# Designing a minibinder against a DUF86 protein

A phenylalanine juts from one helix of the target, a DUF86 domain-containing protein from Methanomicrobiales, and meets two helices of a 94-residue minibinder. Around it lies a largely hydrophobic surface with polar edges.

Target: MRDDMGRLPDIIEAIGRIFRVSCKGRDYFYDDEMAQVWVVHHLRILGEAVRGLSPEFRNANPGIPWSDIIGMRNIPVHHYFGIDRGMLSGKLLNMTCRY

Starting binder: PSVEELREKVLELLRRQVKKGSPYAVKALKALLFMLAFNVAKMLDPPDGKESEATEGARKKAKEAIKEALKAAEDEEQEELAQALKDFLEALEQ

None of these binders was made or assayed; all structures and outcomes are computed. Each design alters the incumbent, the best binder so far. Residues are the binder's unless marked as the target's.

## Helix 2 and its neighbours

Q: What comes of alanine in place of Val26, glutamine in place of Leu44 and serine in place of Lys61?

A: This is a poorer predicted binder. Positions 26 and 44 lose target Phe57 and Phe29, respectively. New hydrogen bonds to target Ser89 and Thr96 apparently fail to repay that hydrophobic packing.

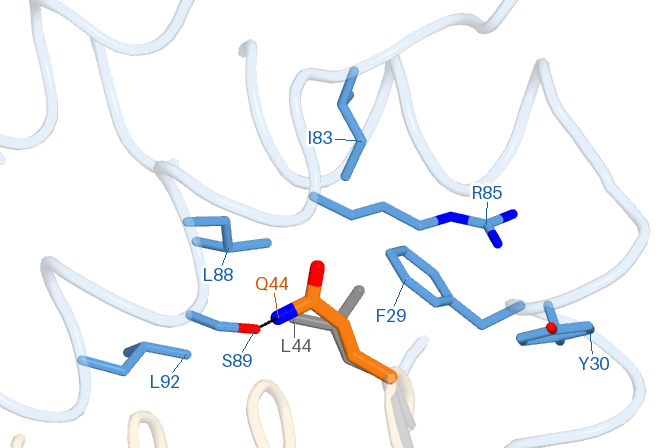
Glutamine (orange) in place of Leu44 (gray), with target residues including Phe29, Leu88 and Ser89 in blue. Here and below, any dashes link polar atoms that lie close in one sampled model; only those that persist from model to model count as bonds in the text.

Q: What about leucine in place of Ala25, alanine in place of Phe34 and valine in place of Met35?

A: Predicted binding weakens sharply. Leu25 only grazes the target and Val35 gains target Phe19, but removing the ring that covers target Pro65 and Met95 probably outweighs both.

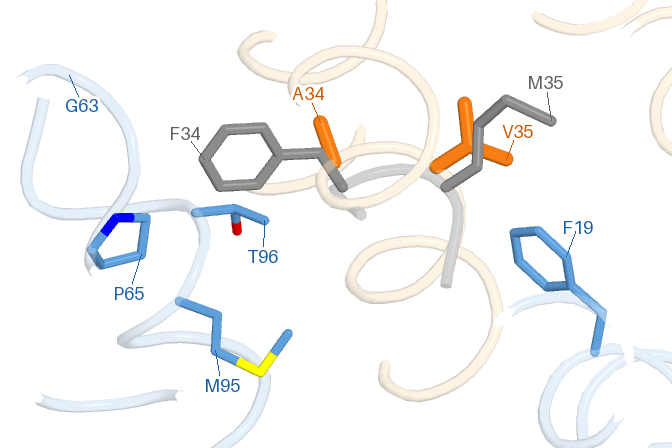
Alanine in place of Phe34 and valine in place of Met35, near target Phe19, Pro65 and Met95.

Q: How do leucine in place of Arg7, phenylalanine in place of Ala41 and tryptophan in place of Pro46 fare?

A: Predicted binding hardly changes, so the incumbent stays. Phe41 covers target Ser89, Leu92 and Leu93, a gain perhaps offset by lost backbone hydrogen bonds to target Arg26.

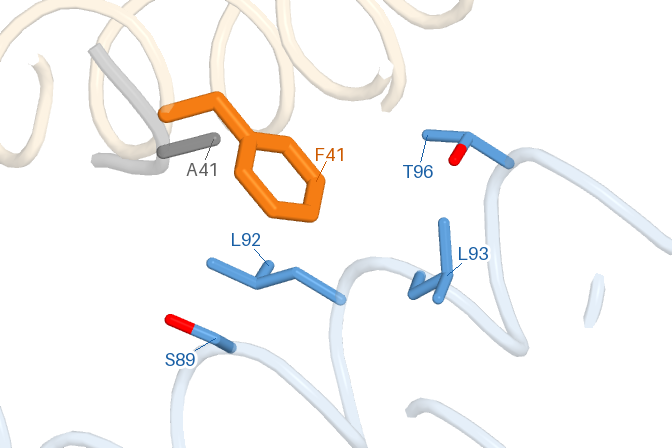
Phenylalanine in place of Ala41, near target Ser89, Leu92 and Leu93.

Q: What follows from asparagine in place of Leu33, isoleucine in place of Leu44 and proline in place of Asp45?

A: The design is a much poorer predicted binder. Ile44 and Pro45 find additional partners, but Asn33 abandons target Ile15, Leu46 and Ile64. An amide probably suits that oily pocket badly.

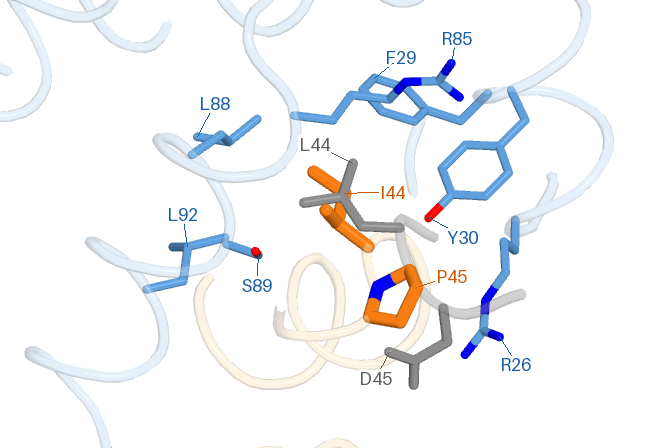
Isoleucine in place of Leu44 and proline in place of Asp45, near target Arg26, Phe29 and Arg85.

Q: And proline in place of Leu32, histidine in place of Phe34 and aspartate in place of Glu53?

A: Predicted binding is about level, and the incumbent remains. Pro32 keeps target Ile15, while His34 and Asp53 make only glancing contact. The contacts leave this tolerance unexplained, especially as proline usually strains helices.

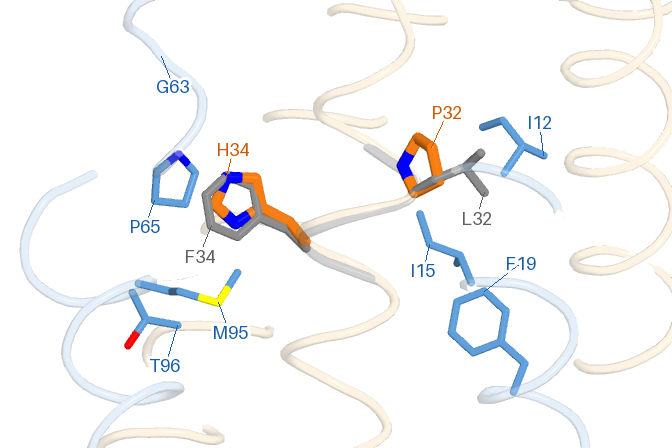
Histidine in place of Phe34 and proline in place of Leu32, near target Ile15, Pro65 and Met95.

Q: What happens with asparagine in place of Arg7, isoleucine in place of Leu29 and valine in place of Leu44?

A: They are predicted to strengthen binding, and all three enter the incumbent. Ile29 settles against target Leu8 and Ile12, where leucine only skims the surface. Position 44 trades target Leu88 for target Arg85, Ser89 and a backbone hydrogen bond to target Tyr30. No replacement earns sole credit.

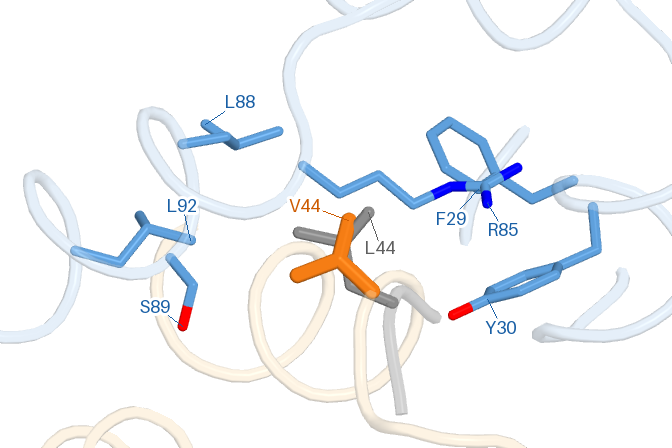
Valine in place of Leu44, near target Phe29, Tyr30 and Arg85.

## Helices 1 and 3 on the flanks

Q: What about lysine in place of Asn7, lysine in place of Glu8 and threonine in place of Pro47?

A: Binding is predicted to weaken. Lys7 keeps target Phe19, but Thr47 loses touch and Lys8 forfeits a salt bridge to target Arg20, plausibly the costlier change.

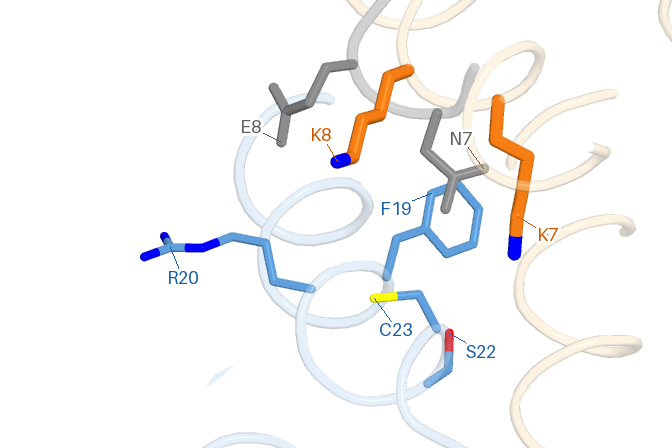
Lysines in place of Asn7 and Glu8, near target Phe19 and Arg20.

Q: How do alanine in place of Val18, isoleucine in place of Met35 and serine in place of Ala54 compare?

A: They give a poorer predicted binder. Ala18 no longer reaches target Leu8. Ser54 hydrogen-bonds to the backbone of target Leu93, but its hydroxyl may be costly to bury among leucines.

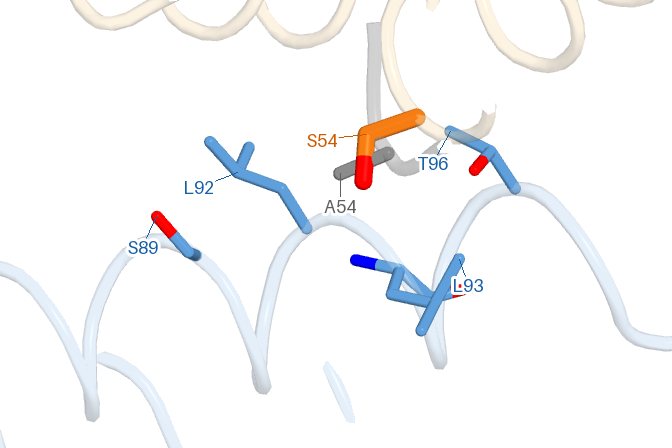
Serine in place of Ala54, near target Leu92 and Leu93.

Q: What results from aspartate in place of Asn7, tyrosine in place of Leu14 and threonine in place of Ser52?

A: Predicted binding weakens. Asp7 still meets target Phe19, but neither Tyr14 nor Thr52 holds a partner. Losing leucine's contact with target Ile12 may be responsible.

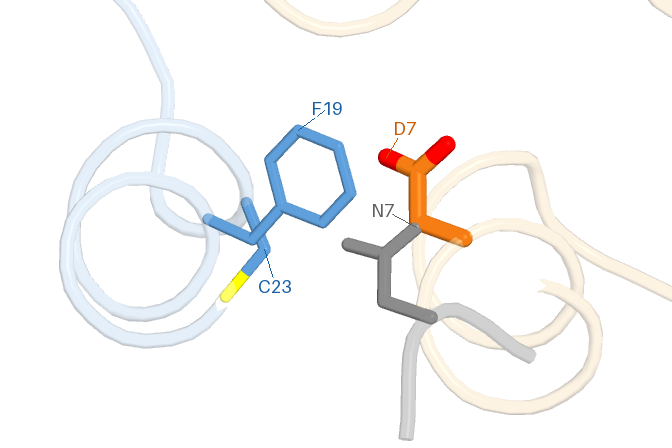
Aspartate in place of Asn7, near target Phe19 and Cys23.

Q: And glutamate in place of Arg15, glutamine in place of Met43 and leucine in place of Val44?

A: The incumbent remains the better predicted binder. Position 15 switches its salt bridge from target Glu13 to target Arg20, Gln43 exchanges target Val21 for hydrogen bonds, and Leu44 drops the bond to target Tyr30. These trades reveal no clear cause.

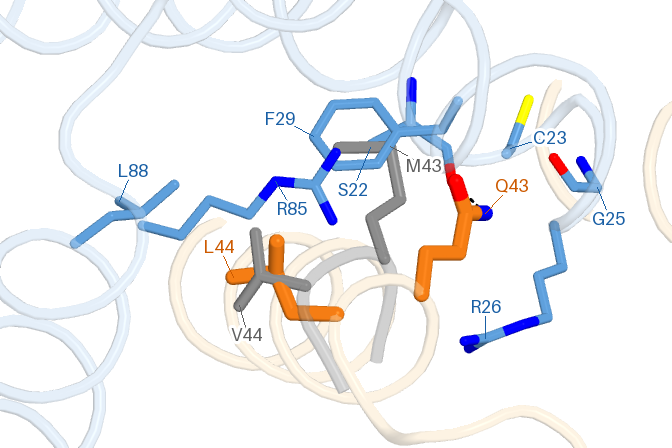
Glutamine in place of Met43 and leucine in place of Val44, near target Ser22, Arg26 and Phe29.

## Around target Phe19 and Ile15

Q: What comes of isoleucine in place of Leu11, leucine in place of Asn39 and glutamine in place of Ala54?

A: They are predicted to weaken binding greatly. Ile11 and Leu39 both reach target Phe19, but position 39 leaves target Ser22 and position 54 leaves target Leu92. Lost polarity at 39 or added bulk at 54 could contribute.

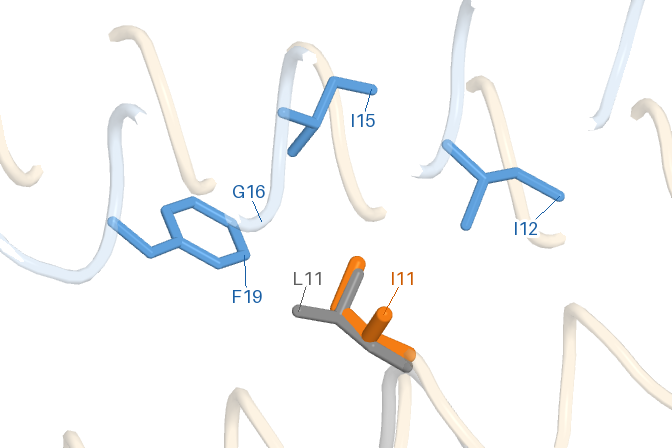
Isoleucine in place of Leu11, near target Ile12, Gly16 and Phe19.

Q: What about tyrosine in place of Leu36, valine in place of Ala54 and arginine in place of Lys61?

A: A far poorer predicted binder results. Tyr36 adds target Ile15, Leu43, Leu46 and Met95, yet Leu33 loses target Leu46 and Arg61 loses target Tyr99. The extra contacts may reflect crowding, with a hydroxyl pushed into nonpolar surroundings.

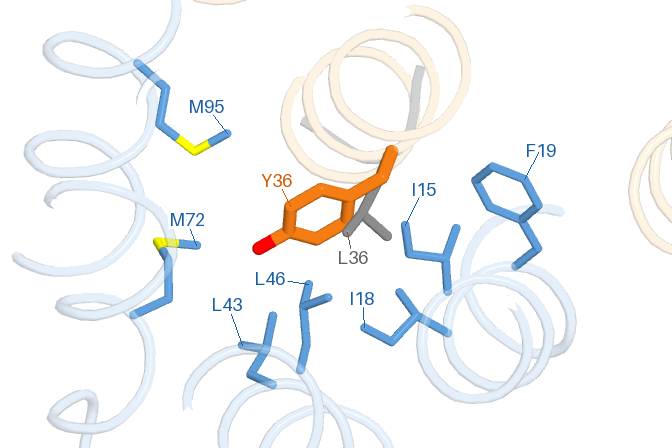
Tyrosine in place of Leu36, near target Ile18, Phe19 and Leu46.

Q: How do isoleucine in place of Val26, glutamine in place of Asn39 and leucine in place of Met43 fare?

A: This better predicted binder becomes the incumbent. Ile26 adds target Ile64, and Leu43 lies against target Ser22, Gly25 and Phe29. Gln39 touches target Phe19 while hydrogen-bonding to target Ser22, probably thanks to its extra length. Any of the three may help.

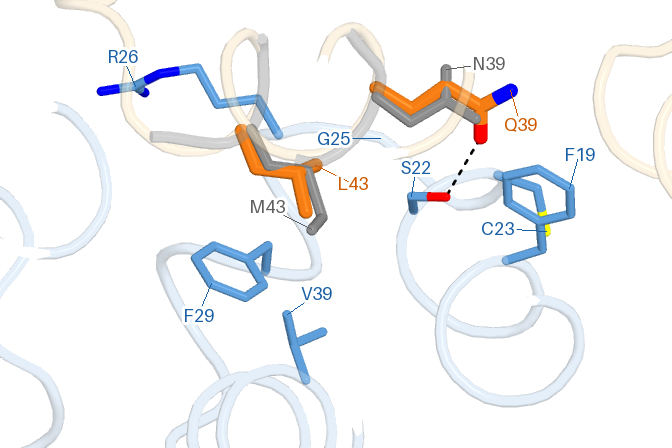
Leucine in place of Met43 and glutamine in place of Asn39, near target Phe19, Ser22 and Phe29.

Q: What follows from isoleucine in place of Phe34, asparagine in place of Leu36 and isoleucine in place of Lys61?

A: Predicted binding is much weaker. Position 34 releases target Pro65 and Met95, Asn36 leaves target Phe19, and Ile61 cannot hydrogen-bond to the backbone of target Arg98. Lost hydrophobic burial is a likely cause.

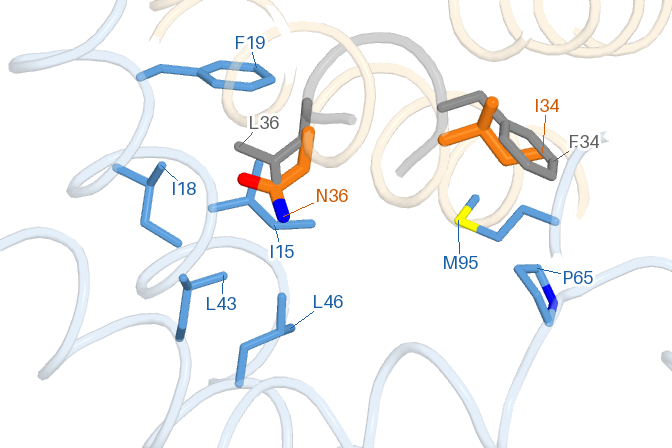
Isoleucine in place of Phe34 and asparagine in place of Leu36, near target Phe19, Pro65 and Met95.

Q: And methionine in place of both Asn7 and Leu11, with isoleucine in place of Lys42?

A: These replacements are predicted to weaken binding. Met7 keeps target Phe19 and Ile42 stays peripheral, but Met11 and Leu32 both lose that ring, suggesting a looser fit around it.

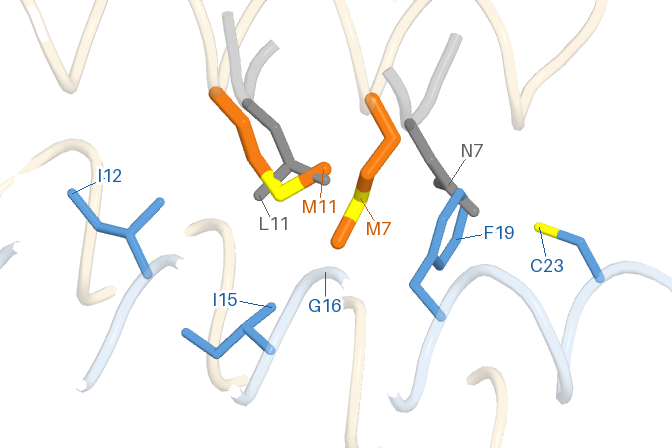
Methionines in place of Leu11 and Asn7, near target Ile12, Gly16 and Phe19.

Q: What happens with lysine in place of Leu33, methionine in place of Ala37 and asparagine in place of Ser52?

A: Predicted binding weakens markedly. The binder shifts, Lys33 leaves target Ile15, Leu46 and Ile69, and Met37 meets target Thr96 instead of target Met95. The hydrophobic pocket probably rejects a charge, and methionine may need too much room.

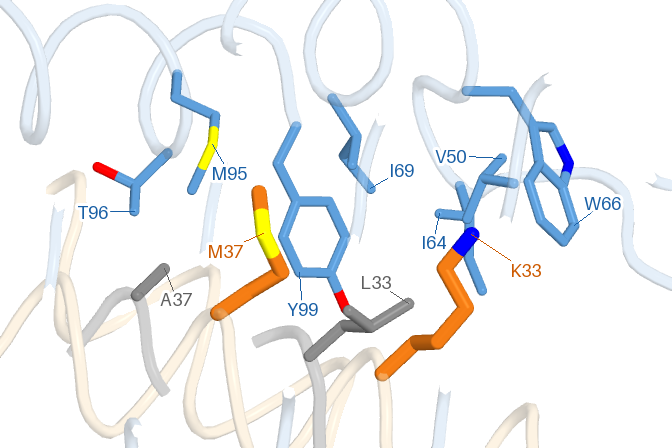
Lysine in place of Leu33 and methionine in place of Ala37, near target Ile64, Ile69 and Met95.

## The whole interface

The best design carries Asn7, Ile26, Ile29, Gln39, Leu43 and Val44. It is a far better predicted binder than the start, with a confidently modelled interface.

Its sequence: PSVEELNEKVLELLRRQVKKGSPYAIKAIKALLFMLAFQVAKLVDPPDGKESEATEGARKKAKEAIKEALKAAEDEEQEELAQALKDFLEALEQ

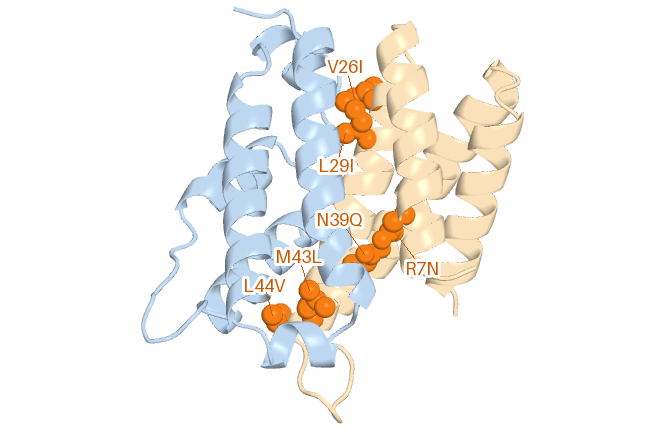
The final complex, with the target pale blue, the binder pale orange and side chains differing from the start as orange spheres.

The predictions favor a hydrophobic helix 2 of closely matched size, though grouped replacements make each preference an inference. Leu33 suits target Ile15, Leu46 and Ile69, while Leu36 suits target Ile18 and Phe19. Position 34 appears to want a ring beside target Pro65 and Met95, with histidine tolerated. Around this core, the predictions favor isoleucines at 26 and 29, glutamine at 39 for target Ser22, leucine at 43 and valine at 44. On the flanks, they favor keeping Leu11, Leu14, Val18 and the small Ala54.

They argue against polar or charged side chains at 33 and 36, tyrosine at 36, removing the ring at 34, enlarging 54 and placing a positive charge at 8, near target Arg20.